# Minibinder variants against a Burkholderiaceae site-specific integrase

The target was a site-specific integrase from Burkholderiaceae.

Target sequence: MPKPSVIEEHQIRHALKVAAVTGQNNKRDVALLLVAYGTGLTPNEIAKLLVSDYLQANGQIRIESHVRAEIAFNRKVRPLLWASAKVRGAIDVYLEHRLAFRHGIATSPAAYRRLDHQGPVFLTGEGERFAFTRRVTAAGAISYSCESLTEIFRRLHQQAGIINGNASSARRTFAVLLHRQGRSSKLIQELIGVSSLSAVKRLVESDPVRLASIVSWVI

Starting binder sequence: SDAAVAAARRRLRRLYERIRRRLLARGGRELDDADLLFKIVMRSANTPEAAERAERFMRRIFLGED

Predicted starting complex, target first:
Amino acid sequence: MPKPSVIEEHQIRHALKVAAVTGQNNKRDVALLLVAYGTGLTPNEIAKLLVSDYLQANGQIRIESHVRAEIAFNRKVRPLLWASAKVRGAIDVYLEHRLAFRHGIATSPAAYRRLDHQGPVFLTGEGERFAFTRRVTAAGAISYSCESLTEIFRRLHQQAGIINGNASSARRTFAVLLHRQGRSSKLIQELIGVSSLSAVKRLVESDPVRLASIVSWVI
Amino acid sequence: SDAAVAAARRRLRRLYERIRRRLLARGGRELDDADLLFKIVMRSANTPEAAERAERFMRRIFLGED
Repeated sequence: MPKPSVIEEHQIRHALKVAAVTGQNNKRDVALLLVAYGTGLTPNEIAKLLVSDYLQANGQIRIESHVRAEIAFNRKVRPLLWASAKVRGAIDVYLEHRLAFRHGIATSPAAYRRLDHQGPVFLTGEGERFAFTRRVTAAGAISYSCESLTEIFRRLHQQAGIINGNASSARRTFAVLLHRQGRSSKLIQELIGVSSLSAVKRLVESDPVRLASIVSWVI
Repeated sequence: SDAAVAAARRRLRRLYERIRRRLLARGGRELDDADLLFKIVMRSANTPEAAERAERFMRRIFLGED
């Protein structure tokens, strides 16, 4: 399988602008893109993320949170940093939209900004949980996949002309952007939950097309 | 309680200072990561549980502990 593409910042900015004015779920979709590019979470993890993973009871944001073992793609807890103001701003705008449309409202409104703290952060356009599809592998193992959210990510990239973009490219790009900022491979490993530093190195290595462009410029 | 949170925050600061001394002794690499992560985790260390998670995170990254 080829490596996911690295999406450049100007492409991400364009995708955000298009998502903000396209479709019926603009605020959610902008937040989905920013969460994917700003945390490296998989679609399944994003779909299972609860309001209590983002908010404290008093309504303040958990700047340092965690991906719970039961939702993690590898079943191992890892840190989840809500450290980007742009990501937090987009989630908050979407949560205000949920309040206005009464999606996932708590029966007791004293905590969690009146949202059901055991409900997901991200909901369908109808205000419901995303469904998971049961799959059985050739070995007989059972797995579940949020195919609709994976398709949403594909659409959000396609509508912005990013034909090779998807949730995997967002996750790789998150790692690459941290690497470009000078963050250590160990930090990147911990945030994305990969099993080895070699896996981080493979994710952050230069795109061959980009290297060819760099050489041409010198010549 | 406030006292438990304050104690946990002092423990986290002492861990950060230990990590910083260790990184300086090894030539100063990763200091920017340690300083950044300490700021982030301290903003969230407002319960004993959050401070404990922050300690495990910092130890795993900088001290190789699990």

All structures and binding outcomes described here were computed, and none was measured in an experiment.

## The patch around target R183 and L187

The first mutant, I61Q, was predicted to weaken binding greatly relative to the starting design, which served as the initial reference. On binder helix 3, I61 had packed against target K186, L187 and E190. Glutamine gave no reliable bound model, perhaps because its polar amide was a poor partner for the hydrocarbon portions of those side chains.

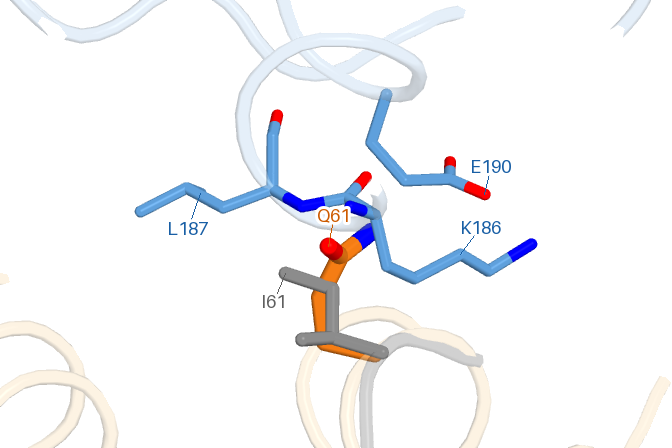
I61Q overlaid on the reference pose, with the old side chain in gray, the new one in orange and target K186, L187 and E190 in blue. In every panel, a dashed line is a polar contact in that particular model; the discussion ignores those that don't recur across predictions.

I61Y was predicted to impair binding severely as well. Tyrosine offered ample nonpolar surface, yet the binder could not be placed with confidence. Taken with glutamine, this suggested that the site preferred a compact, wholly nonpolar side chain.

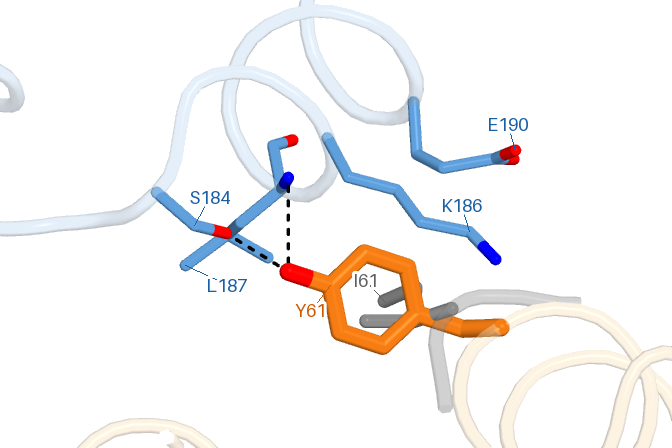
I61Y beside target S184, K186, L187 and E190.

On binder helix 2, D33W was predicted to weaken binding sharply. The aspartate had rested against target R183, formed a salt bridge with it, and hydrogen-bonded to both the backbone and side chain of target S184. Tryptophan brought bulk without a carboxylate, and no convincing complex emerged.

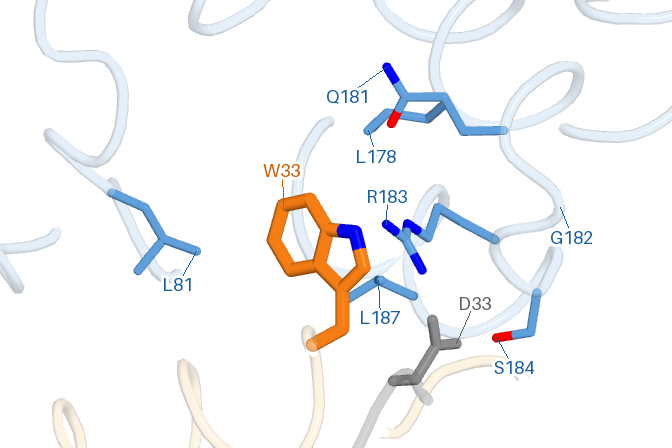
D33W among target residues including L81, R183, S184 and L187.

F57Y was predicted to impair binding substantially. The phenylalanine, on binder helix 3, had lain against target P79 and L187, whereas the mutant had no dependable placement. Tyrosine added only a hydroxyl, which may have been costly to bury between nonpolar neighbors.

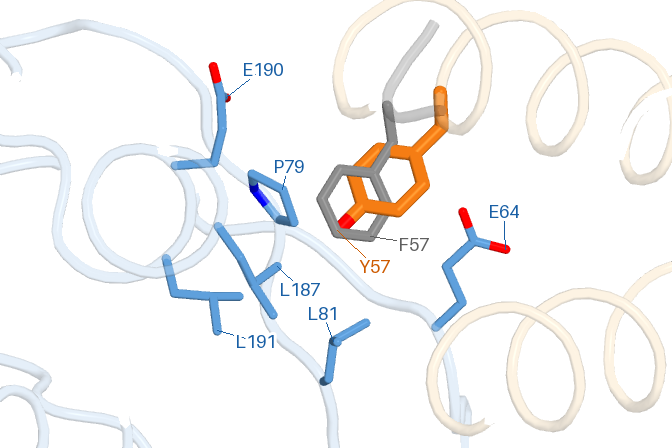
F57Y with nearby target residues including P79, L81, L187 and E190.

With D33S, binding was predicted to weaken greatly. Serine was small and capable of hydrogen bonding, but the bound arrangement was again uncertain. Bulk alone therefore could not explain both results at this position. The likelier common cause was loss of the carboxylate that engaged target R183 and S184.

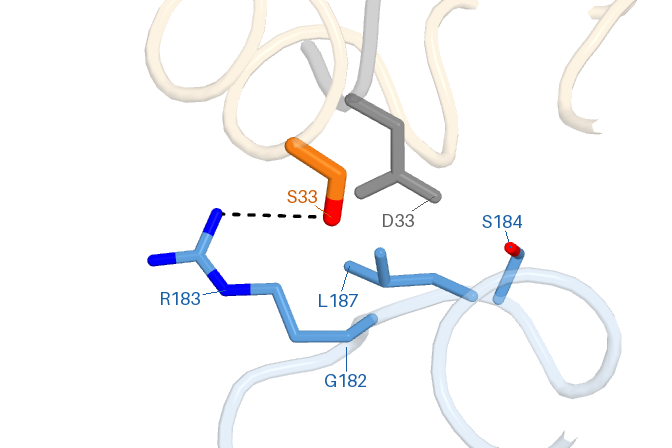
D33S next to target G182, R183, S184 and L187.

## Around target E64 and outside the contact surface

S44Q was predicted to impair binding, though less than the preceding mutations. On binder helix 2, S44 had touched target E64 and hydrogen-bonded to the backbone of target I63 and E64. Glutamine packed against both without those bonds, and binder R53 lost its packing against target H66. The longer side chain probably could not position its polar group as serine had.

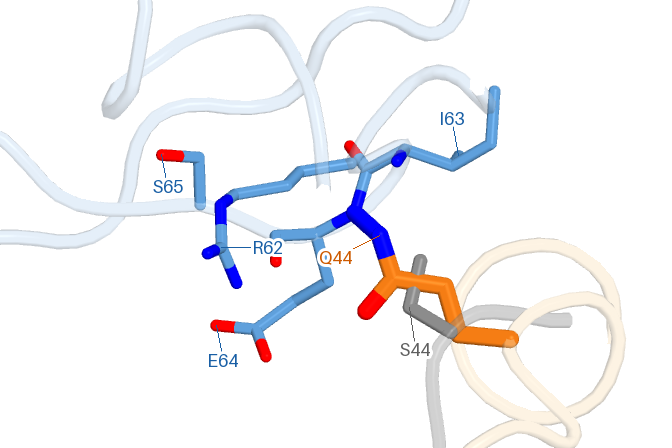
S44Q alongside target R62, I63, E64 and S65.

D35T was predicted to improve binding, and this mutant became the reference. Neither aspartate nor threonine at this helix 2 position made a lasting contact with the target, so direct interactions did not explain the gain.

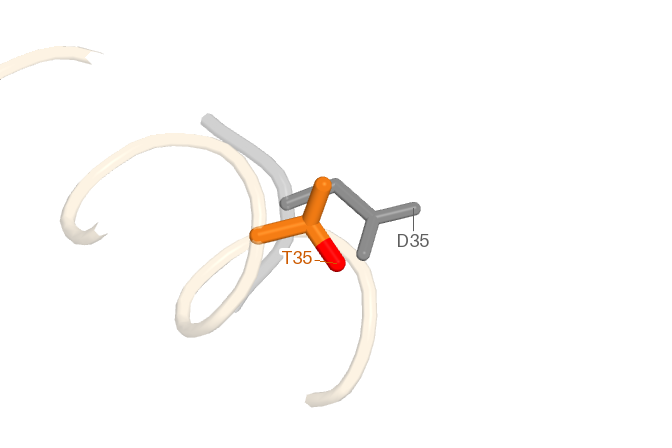
D35T, with no target residue near enough to be drawn.

The double mutant R53P+R60K, on binder helix 3, was predicted to weaken binding severely. In the reference, R53 sat near the like-charged target R62 but formed a salt bridge with target E64, hydrogen-bonded to that residue's backbone, and both bonded to and packed against target H66. Proline merely grazed E64. Binder K60 preserved the packing and salt bridge with target E190, while binder N46 gained a hydrogen bond to target Q60. The lost contacts and proline's tendency to disrupt helices made R53P the likelier cause, although neither mutation was tested alone.

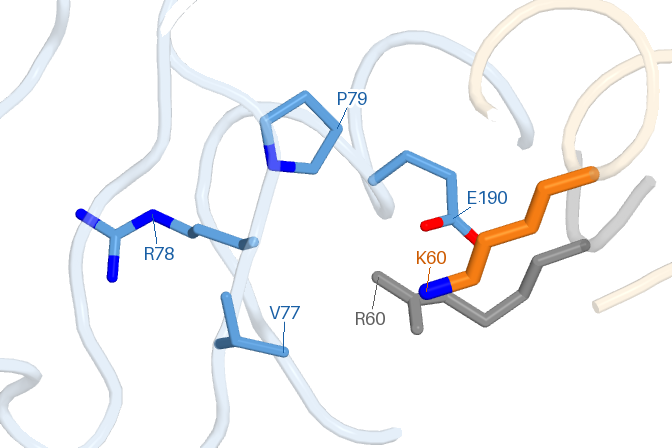
The R60K mutation of R53P+R60K, with target V77, R78, P79 and E190.

M42W was predicted to strengthen binding and joined D35T in the reference. This helix 2 position had no consistent target contact before or after the change. The larger ring might have altered packing within the binder, but the interface contacts offered no explanation.

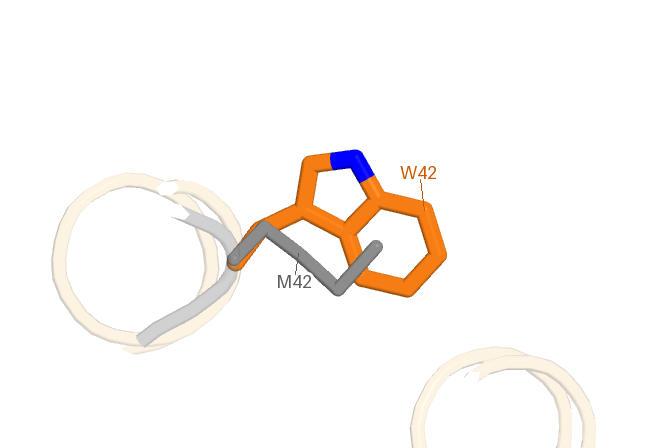
M42W, with no target residue within drawing range.

## The contact faces of binder helices 2 and 3

L36P was predicted to impair binding greatly. Leucine had packed against target R183, which proline only brushed. Binder D32 gained a backbone hydrogen bond with R183, but binder L37 and I40 lost their packing against target L81, and binder R53 lost its salt bridge to target E64. Such widespread changes were consistent with distortion of helix 2, since proline lacks the backbone NH used in helical hydrogen bonds.

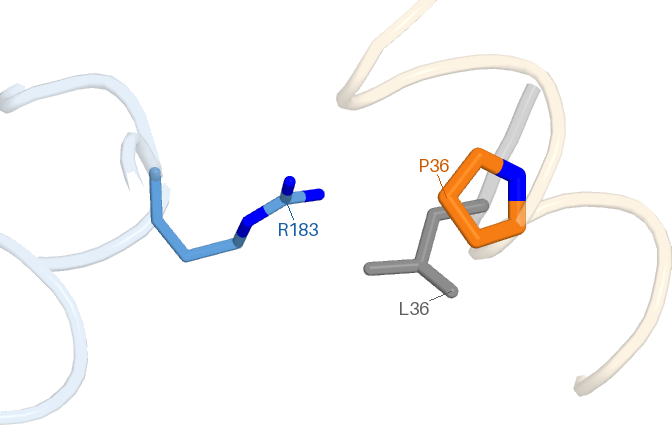
L36P beside target R183.

For A54K, binding was predicted to weaken sharply. The alanine on helix 3 had made only glancing contact with target E64, and the mutant yielded no trustworthy pose. Although lysine could in principle pair with that glutamate, there may have been too little room for its long side chain.

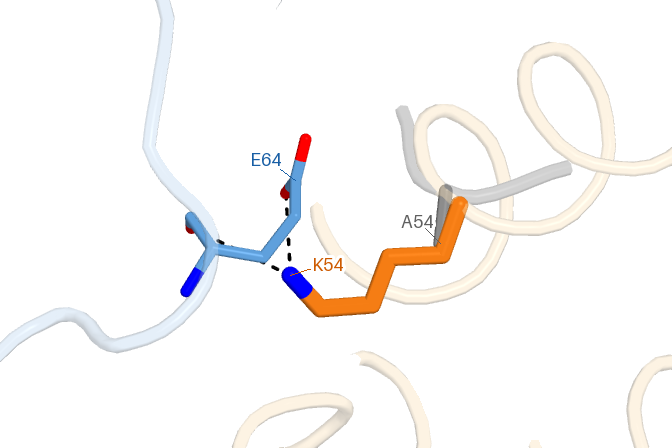
A54K near target E64.

V41R was predicted to impair binding severely. Valine on helix 2 had rested against target E64, but with arginine the binder's placement became uncertain. As with A54K, a nearby acidic residue was evidently not enough to make a positive charge favorable.

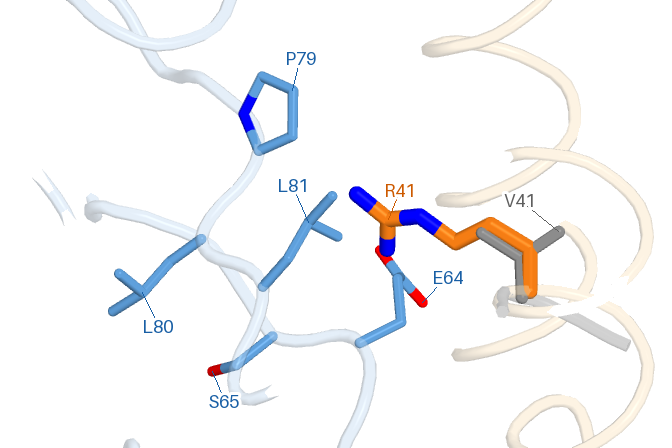
V41R overlaid on the reference pose, with target E64, S65, P79, L80 and L81.

R60Y was predicted to weaken binding substantially. From binder helix 3, arginine had hydrogen-bonded to the backbone of target V77 and met target E190 through both packing and a salt bridge. Tyrosine gave no well-defined complex. Loss of the positive charge was a plausible reason, given that lysine had retained the salt bridge in the earlier double mutant.

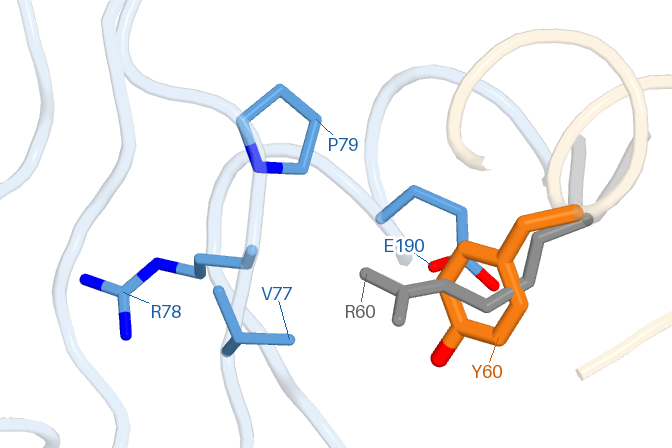
R60Y overlaid on the reference pose, with target V77, R78, P79 and E190.

## The target strands and the interface rim

L24R+V41Y was predicted to improve binding, and both mutations were carried into the reference. Position 24, on binder helix 1, had no persistent target contact with either side chain. Binder Y41 kept valine's contact with target E64 and also reached target L81, suggesting that an uncharged ring suited this strand surface better than arginine had.

Other contacts shifted too. Binder L37 switched from target L81 to L187, and binder R60 gained packing against target K76. Meanwhile, binder S44 lost its hydrogen bond to the target E64 backbone, and binder I61 lost its packing against L187. Tyrosine offered the more visible explanation, but its contribution could not be separated from that of L24R.

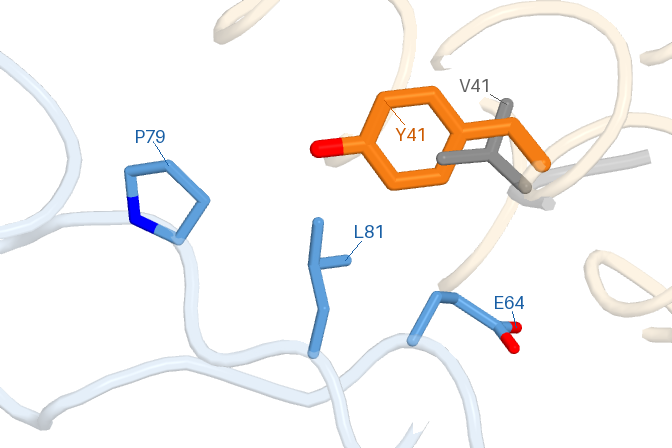
The V41Y mutation of L24R+V41Y, with target E64, P79 and L81.

N46D+F57D was predicted to impair binding greatly. In a binder loop, N46 had lightly touched target Q56 and E64, and aspartate kept only the faint Q56 contact. Binder F57, which in this reference lay against target H66, V77, R78 and P79, gave way to a carboxylate close to the negatively charged E64. Binder R53 also lost its hydrogen bond to H66, and binder R60 no longer lay against target K76. Lost ring packing and charge repulsion probably mattered most, though the two mutations were not separated.

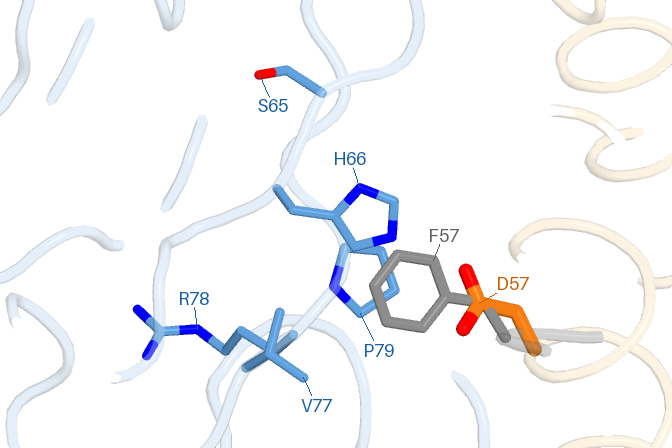
The F57D mutation of N46D+F57D, with target S65, H66, V77, R78 and P79.

F57Y, now made in the updated reference, was again predicted to weaken binding sharply. Tyrosine retained packing against target R78 and P79 but not H66 or V77. The hydrogen bond from binder R53 to target H66 disappeared, as did the packing of binder R60 against target K76. The extra hydroxyl thus seemed hard to accommodate in either background.

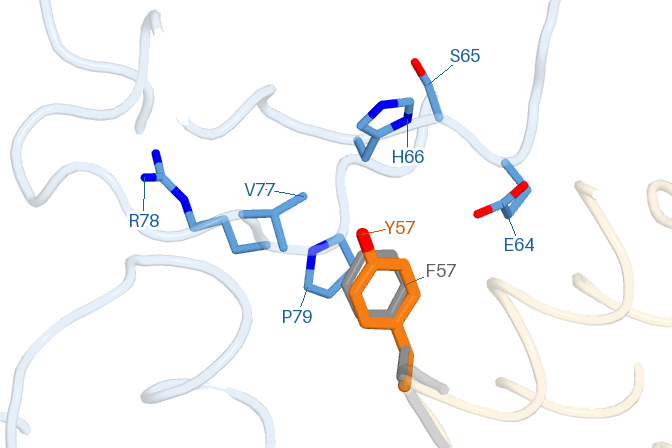
F57Y amid target E64, S65, H66, V77, R78 and P79.

E30T was predicted to leave binding essentially unchanged and was not carried forward. Glutamate on binder helix 2 had only skimmed target S184 and K186, and threonine skimmed S184 alone. There was apparently little to gain or lose in so peripheral a contact.

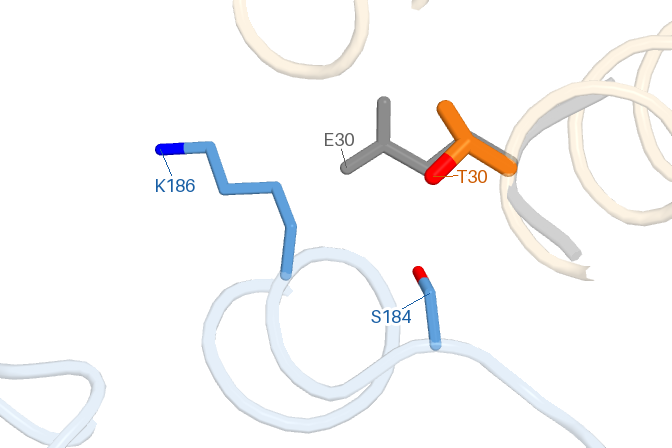
E30T near target S184 and K186.

## The interface as a whole

The best design overall carried L24R+D35T+V41Y+M42W. Together, these mutations were predicted to strengthen binding greatly over the starting design, and the interface was modelled with confidence.

Final binder sequence: SDAAVAAARRRLRRLYERIRRRLRARGGRELDDATLLFKIYWRSANTPEAAERAERFMRRIFLGED

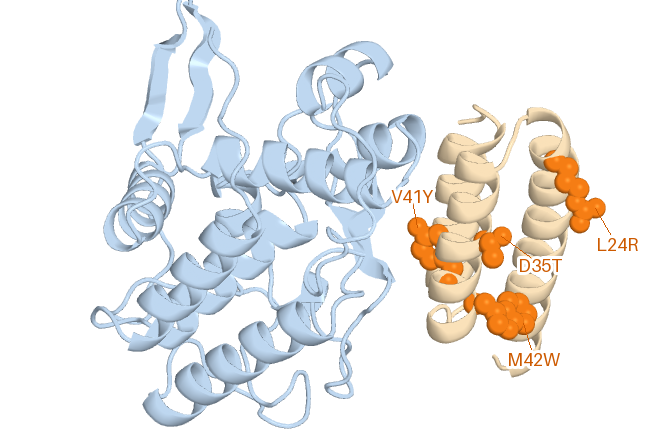
The whole final complex, with the target in pale blue, the binder in pale orange and the side chains of L24R+D35T+V41Y+M42W as orange spheres.

On binder helix 2, the predictions favored aspartate at position 33 to engage target R183 and S184, followed by a nonpolar face. Along that face, binder L36 met target R183 and I219, binder L37 met target L187, and binder I40 met target L81. Tyrosine at binder position 41 spanned target E64 and L81, although it was only tested together with L24R, and serine was preferred to glutamine at position 44. Binder T35 and W42 were also favored, despite making no steady contact with the target.

On binder helix 3, the predictions favored phenylalanine at position 57 against target H66 and V77 to P79, with arginine at 60 and a compact hydrophobic residue at 61, both against target E190. Arginine at binder position 53 supplied packing and a hydrogen bond to H66, though its importance was not isolated.

The predictions argued against removing the binder's carboxylate at 33, placing proline in either contact helix, or introducing polar groups at 57 or 61. They also disfavored tyrosine at 60 and long, positively charged side chains at 41 or 54, even with target E64 close by.